# Side-chain changes in a minibinder directed at TsaE

The binder covered a loop-rich surface of the bacterial tRNA threonylcarbamoyladenosine biosynthesis protein TsaE, where a tyrosine and a small hydrophobic patch lay among charged side chains. All structures and binding outcomes described here were computed predictions, with no experimental measurements behind them.

Target sequence: MNKIYLENDESTNKLGALISEKLKEIKKSAIEIHLEGDLGAGKTFLTRSIISNSGWNGLVKSPTYTLCEEYDLGDVIFLHIDLYRTDEPEDIHIFDLDRKTHLKKIIIIEWPQKLAVKRNFDLKISFEHFDDGRKVSINDNDKLFSSLIKHYE

Starting binder, 73 residues in three helices: GVSKEELKKRLKAFDKELRKIRRKFRKLAEGLSDEEQRKLVEAYLEVVYETHEGFFGPVGITEEQLEILEKAQ

Predicted structure:
């Protein structure tokens, strides 16, 4: 279990950029990221940073009401899911998360504890409020993201 | 401006409408081709955004307003 401190939005954006770089290197056809933490902890900001740094030039909308927003970059598609407001976890079936496609798929789930059926993840990031910033715990299930901590030392 | 109590009422009604929309689209999502699935998601998002605008106007409810209302419960 690796932990880092994110002082502000700039340091959170730096983490997002590093994750984006690593996502380009990983050869899996589907990569799933789980984000945990309370409201306002930084989950959505980090997601926007990852997507923007991956090449998306448009608005990155919050999926709070939609459950899922899609970002098709041509060679990769991002699915940003926020389960905070869902009462019916099966609603994610609208988006068919496990469908095999010709695109590399990056699935980012906020509030993954709301899932009715556990899903495997490649990366889990847990935000805690700490002083003026955030303490972030990183669980890198297959060590695909093992270099992240070193950039914050 | 809209009062805090009116906003809470609108949010509750909006959430009820969202559940109806999601149930309908969940049923429609069965057995689709890749192209049909992507078109379904596009239609779903359009309906949700139009419904949100109908309840809250063109600007809609902000994430900050939503957090305030959620914490006040």
């Amino acid at each position: 279990m690796n932990k880092i401190y994110l002082e502000n939005d700039e340091s959170t954006n730096k983490l997002g950029a590093l994750i984006s770089e690593k996502l380009k290197e990983i050869k899996k056809s589907a990569i799933e990221i789980h984000l945990e933490g309370d409201l306002g902890a930084g989950k959505t900001f980090l997601t926007r940073s990852i997507i923007s740094n991956s090449g998306w030039n448009g608005l990155v909308k919050s999926p709070t009401y939609t459950l899922c927003e899609e970002y098709d970059l041509g060679d990769v598609i991002f699915l940003h899911i926020d389960l905070y407001r869902t009462d019916e976890p099966e609603d994610i079936h609208i988006f068919d998360l496990d469908r095999k496609t010709h695109l590399k798929k990056i699935i980012i789930i906020e509030w993954p504890q709301k899932l009715a059926v556990k899903r495997n993840f490649d990366l889990k990031i847990s935000f805690e409020h700490f002083d003026d910033g955030r303490k972030v715990s990183i669980n890198d299930n297959d060590k695909l993201f093992s270099s992240l901590i070193k950039h914050y030392e | 401006g809209v009062s805090k109590e009116e906003l809470k009422k609108r949010l509750k009604a909006f959430d009820k409408e969202l559940r109806k929309i999601r149930r309908k689209f969940r049923k429609l999502a069965e057995g689709l081709s890749d192209e049909e699935q992507r078109k379904l998601v596009e239609a779903y998002l359009e309906v949700v955004y139009e419904t949100h605008e109908g309840f809250f106007g063109p600007v809609g409810i902000t994430e900050e307003q939503l957090e305030i209302l959620e914490k006040a419960q």

Each trial altered the binder and was compared with the baseline, the best design up to that point.

1. D34S/Q37R replaced loop residue Asp34, which formed a salt bridge with target Arg99, and Gln37 in helix 2, which touched that arginine and hydrogen-bonded to the target Ile94 backbone. The pair greatly weakened predicted binding. No reliable complex emerged, leaving the cause unresolved.

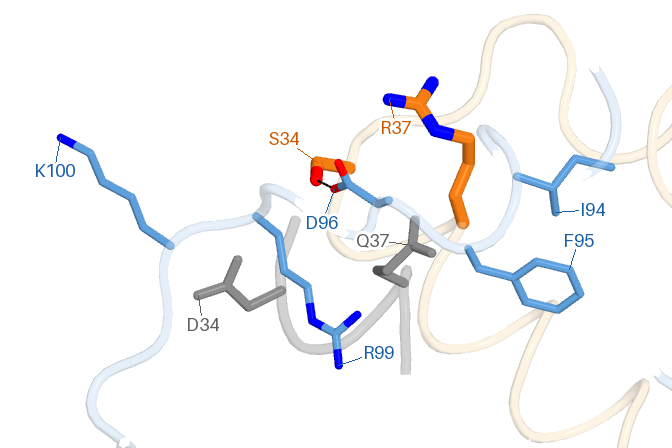
D34S and Q37R near target Ile94 and Arg99, with old side chains gray, new ones orange and target residues blue. Dashes in these pictures mark polar contacts in a single prediction; some don't hold up in repeat predictions, and the text doesn't count them.

2. Q37R/R38K/E63M changed Gln37, its neighbour Arg38, which had no steady partner, and Glu63 in helix 3, which engaged target Arg48 and Ser62. Predicted affinity came out far behind the baseline. The binder's placement was too uncertain to implicate any one change.

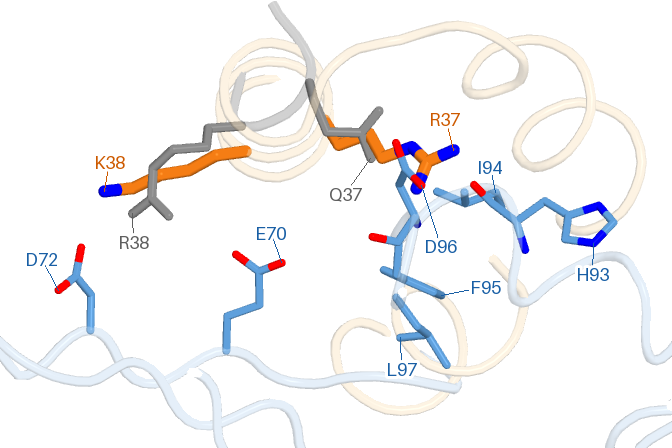
Q37R and R38K, overlaid on the baseline pose, near target Glu70 and Ile94.

3. F14Y/R19Y/E63Y put tyrosines in place of Glu63 and two helix 1 residues: Phe14, which lay against target Tyr65, and Arg19, which paired with target Asp87. Binding was expected to decrease sharply. New contacts could not be assigned, although tyrosine could preserve neither salt bridge.

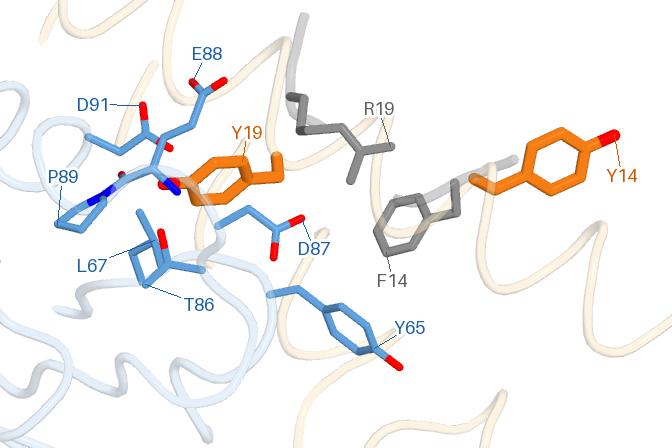
F14Y and R19Y, overlaid on the baseline pose, near target Tyr65 and Asp87.

4. F25M/Y44L/H52L removed three rings. Phe25 had touched target Ile94, His52 had touched target Tyr65, and Tyr44 had spanned target Thr66, Ile94 and Phe95 while hydrogen-bonding to the Thr66 backbone. Modelled binding fell well short of the baseline. No dependable pose resulted, but losing the tyrosine's hydrogen bond plausibly contributed.

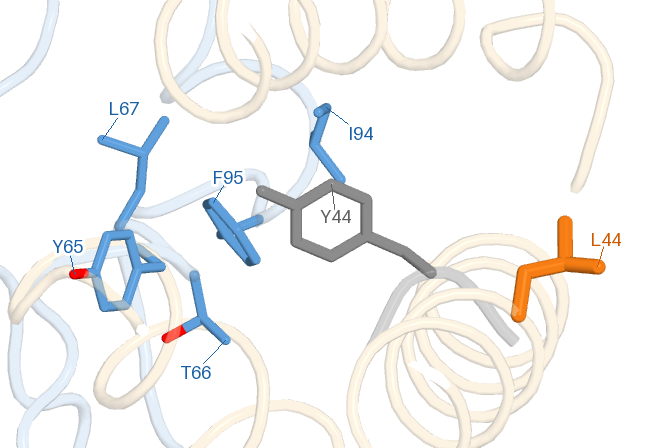
Y44L, overlaid on the baseline pose, near target Thr66, Ile94 and Phe95.

5. L32F/Y49R altered loop residue Leu32, whose backbone hydrogen-bonded to target Arg99, and Tyr49 in helix 2, which rested on target Thr66 and hydrogen-bonded to target Glu69. The binder was predicted to bind less tightly. Arg49 formed a salt bridge with that glutamate but left the threonine, Phe32 had no steady contact, and binder Asp34 approached the like-charged target Asp96. The new ion pair apparently did not repay these costs.

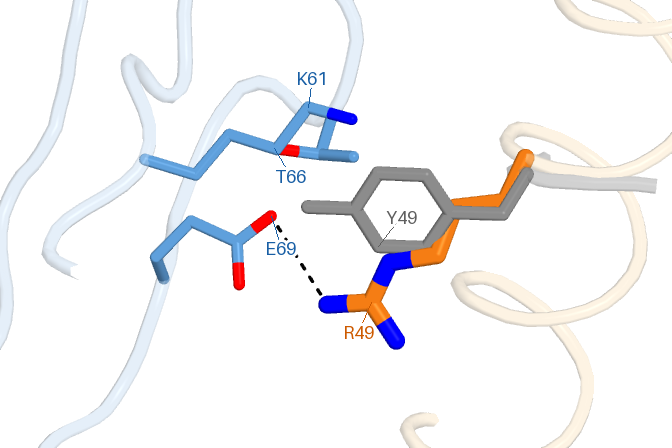
Y49R beside target Lys61, Thr66 and Glu69.

6. F14W/S33E/V48W enlarged Phe14 and Val48, both against target Tyr65, and gave a charge to Ser33, which grazed target Arg99. These changes severely weakened computed binding. Two tryptophans may have crowded the tyrosine, though there was no trustworthy structure to confirm this.

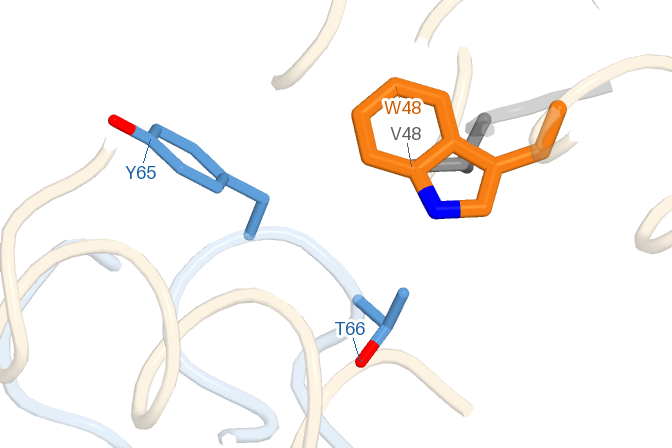
V48W, overlaid on the baseline pose, beside target Tyr65 and Thr66.

7. L18F/V41R/H52L changed Leu18 and His52, both touching target Tyr65, and Val41, which sat on target Phe95. Predicted affinity trailed the baseline. Phe18 and Leu52 retained the tyrosine contact, and Arg41 paired with target Glu70 but lay close to target Arg99. Binder Arg22 lost its hydrogen bond to the target Tyr65 backbone, and binder Asp34 lost its salt bridge. Repulsion and these losses may have outweighed the gains.

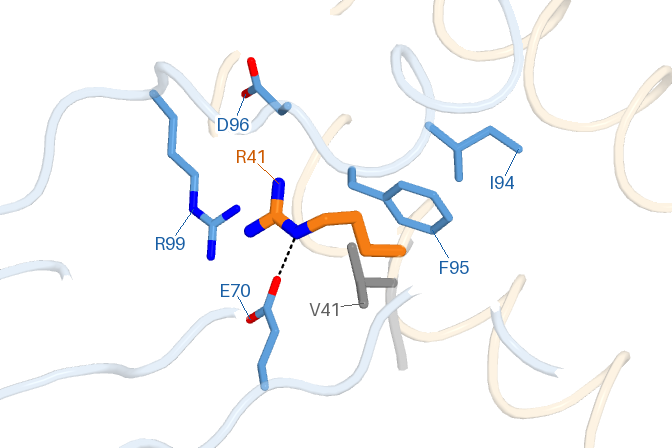
V41R among target Glu70, Phe95 and Arg99.

8. R23Y/Y49T replaced Arg23, the helix 1 partner of target Glu88, and shortened Tyr49 beside target Thr66 and Glu69. Binding was expected to decrease. Tyr23 only brushed target Asp91, Thr49 made no steady contact, and binder Arg26 and Glu63 each lost a salt bridge. Poorer charge pairing and shorter reach were likely causes.

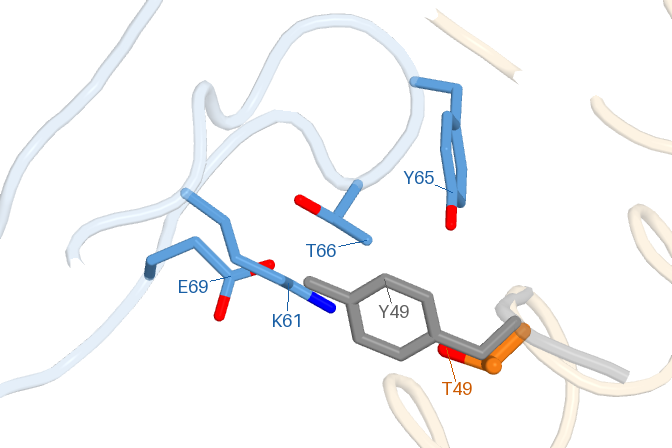
Y49T near target Thr66 and Glu69.

9. F14Y/D15V/R22E changed Phe14 beside target Tyr65, Asp15, which paired with target Arg85, and Arg22, which bonded to the target Tyr65 backbone and touched target Leu67, Asp91 and Ile94. Modelled binding underperformed the baseline by a wide margin. The pose was unresolved, but a carboxylate near target Asp91 could have been repelled.

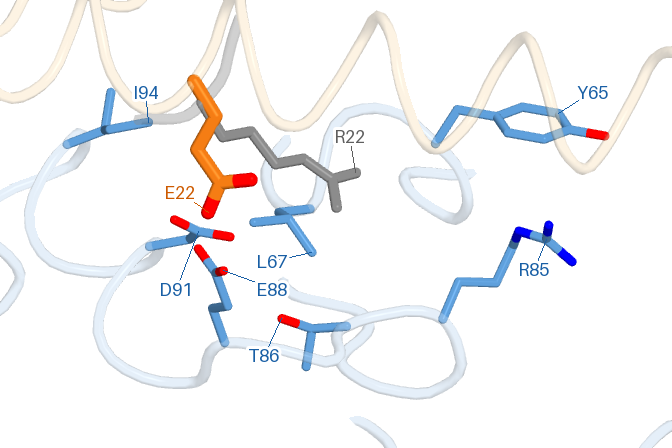
R22E, overlaid on the baseline pose, near target Tyr65, Glu88 and Asp91.

10. L11I/F14Y/E70K altered Leu11 against target Arg85, Phe14 against target Tyr65, and binder Glu70 in helix 3, which paired with that arginine and contacted target Leu39 and Tyr84. In the model, the binder appeared to bind less tightly. Tyr14 kept its packing and Lys70 hydrogen-bonded to target Thr64, but Ile11 made only glancing contact and the salt bridge disappeared. A looser hold on target Arg85 was a plausible explanation.

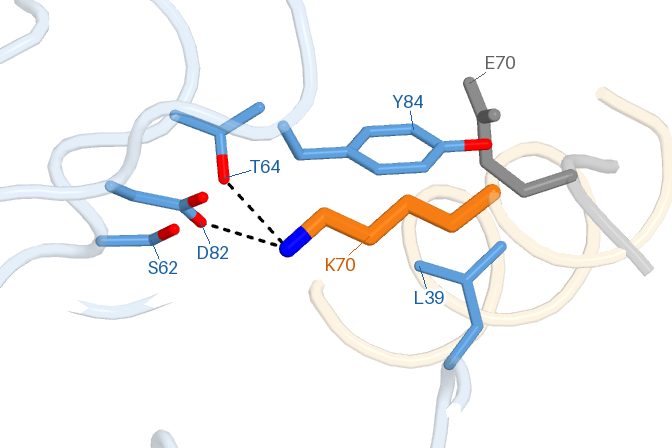
E70K near target Thr64 and Tyr84, with the baseline binder overlaid on the new pose.

11. V41W/L45N/Y49K changed the face of helix 2, where Val41 met target Phe95 and both Leu45 and Tyr49 met target Thr66. The combination greatly weakened predicted binding. Trp41 reached further, to target Cys68, Glu70 and Ile94, but Asn45 and Lys49 scarcely met the target, and salt bridges to target Arg48 and Arg99 were lost. Reduced packing around the threonine probably contributed.

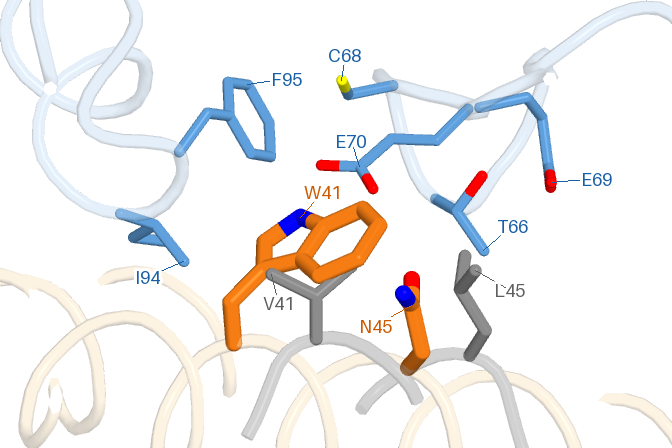
V41W and L45N near target Thr66, Cys68 and Phe95.

12. E63M/E70D replaced two helix 3 glutamates, which had formed salt bridges with target Arg48 and Arg85, respectively. Predicted affinity came out ahead, and this variant succeeded the starting design as the baseline. Met63 packed against target Tyr65, while Asp70 hydrogen-bonded to it and retained the salt bridge. Binder Glu67 gained hydrogen bonds to target Ser62 and Thr64, and binder Val48 and His52 left the tyrosine. Closer engagement of that ring by helix 3 may have explained the gain, though neither change was isolated.

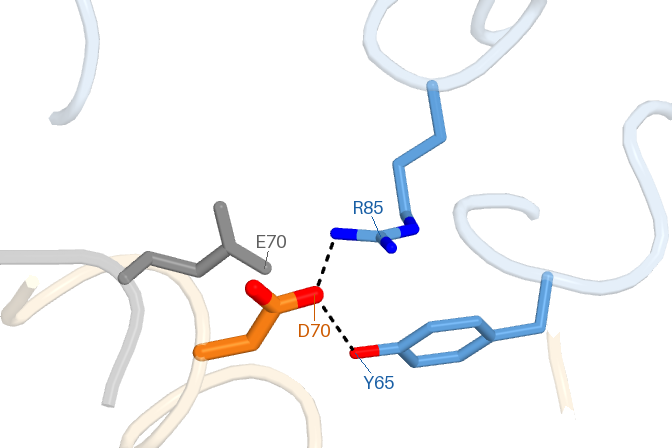
E70D beside target Tyr65 and Arg85, with the previous binder overlaid on the new pose.

13. F14I/R23E removed the Phe14 ring from beside target Tyr65 and reversed the charge of Arg23, the partner of target Glu88. Binding was expected to fall steeply. No credible pose was obtained, but repulsion from the target's acidic stretch was a reasonable suspicion.

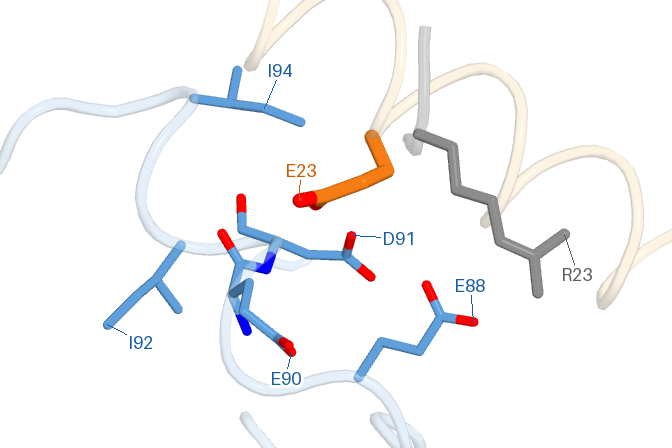
R23E, overlaid on the baseline pose, near target Glu88, Glu90 and Asp91.

14. D15S/D34G/E67A removed three carboxylates. Asp15 and Asp34 had paired with target Arg85 and Arg99, while Glu67 had bonded to target Ser62 and Thr64 close to target Asp82. Modelled binding outperformed the baseline, and all three changes were carried forward. Ser15 hydrogen-bonded to target Arg85, Ala67 rested on target Thr64, Gly34 had no steady contact, and binder Arg38 gained a salt bridge with target Glu70. Relief of repulsion near target Asp82 may have helped offset the lost bonds.

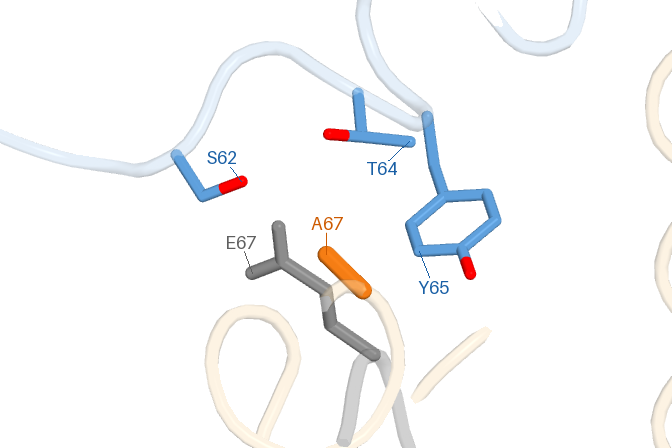
E67A beside target Ser62, Thr64 and Tyr65.

15. Q37R/E42A changed two helix 2 residues: Gln37, bonded to the target Ile94 backbone, and Glu42, which had no lasting contact. The binder was predicted to bind about as tightly, and the baseline was retained. Arg37 kept that bond, added one to the target His93 backbone and touched target Asp96, while Ala42 remained unengaged. The extra contacts brought no evident benefit.

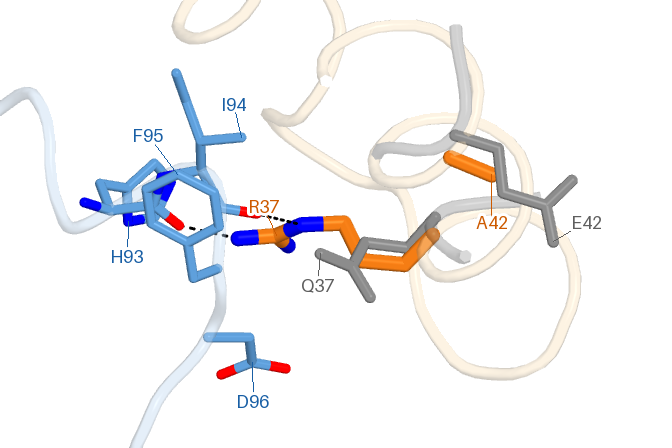
Q37R and E42A with target His93, Ile94 and Asp96.

16. Y44I/K71L replaced Tyr44, hydrogen-bonded to the target Thr66 backbone, and Lys71 in helix 3, which lay along target Leu39 and Tyr84, bonded to target Thr64 and paired with target Asp82. The pair strongly weakened computed binding. Ile44 still touched target Ile94 and Phe95, whereas Leu71 retained only target Leu39. The aliphatic replacements could not supply the polar bonds, a likely cost at either site.

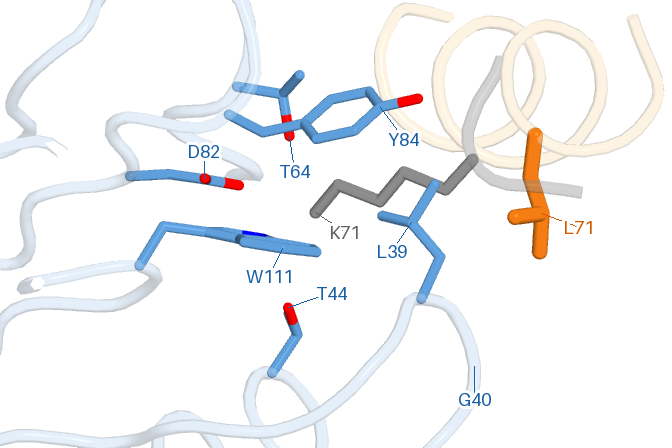
K71L among target Leu39, Thr64, Asp82 and Tyr84.

17. L66V/A72L shortened Leu66, which packed against target Tyr65, and enlarged Ala72, a helix 3 residue without a steady partner. Predicted affinity came out far behind the baseline. Val66 kept both the packing and a backbone hydrogen bond, and Leu72 gained no partner, so the contacts did not explain the result. Valine's lower helix propensity was one possibility.

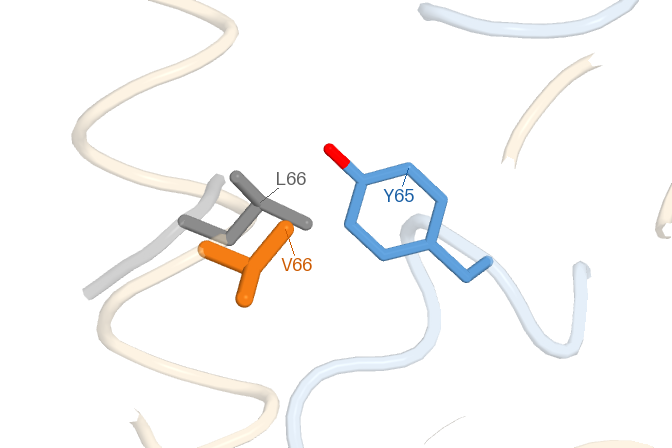
L66V beside target Tyr65.

The best design came from trial 14, carried D15S/D34G/E63M/E67A/E70D, and was predicted to bind far better than the starting binder.

Final sequence: GVSKEELKKRLKAFSKELRKIRRKFRKLAEGLSGEEQRKLVEAYLEVVYETHEGFFGPVGITMEQLAILDKAQ

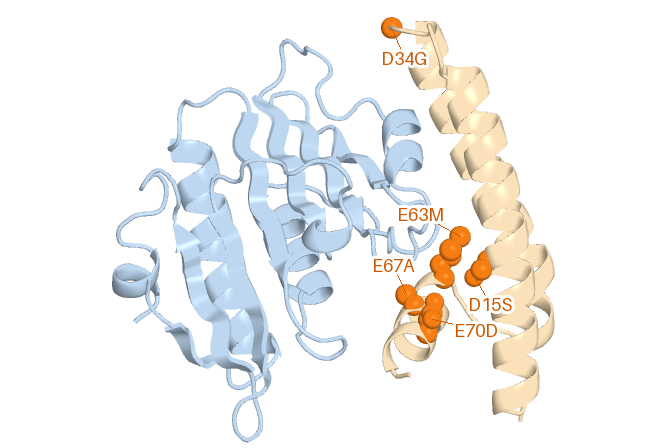
The final complex, with the target pale blue, the binder pale orange and side chains differing from the start as orange spheres.

Overall, the predictions favoured a binder that surrounded target Tyr65 with nonpolar side chains (Leu11, Phe14, Leu18, Met63 and Leu66), with the short acid Asp70 linking that tyrosine to target Arg85. They favoured arginines at binder positions 19, 22, 23 and 26, facing the target's acidic stretch from Asp87 to Asp91. Binder Phe25, Val41, Leu45 and Val48 supplied hydrophobic cover for target Thr66, Ile94 and Phe95, while binder Tyr44, Tyr49 and Lys71 combined packing with polar bonds. Small neutral residues suited binder positions 15, 34 and 67.

The disfavoured variants reversed charges at binder positions 22, 23 or 70, replaced Phe14, Tyr44 or Tyr49, enlarged Val41 or Val48, or carried K71L or L66V. Because every trial combined changes, these preferences remained inferences about individual positions.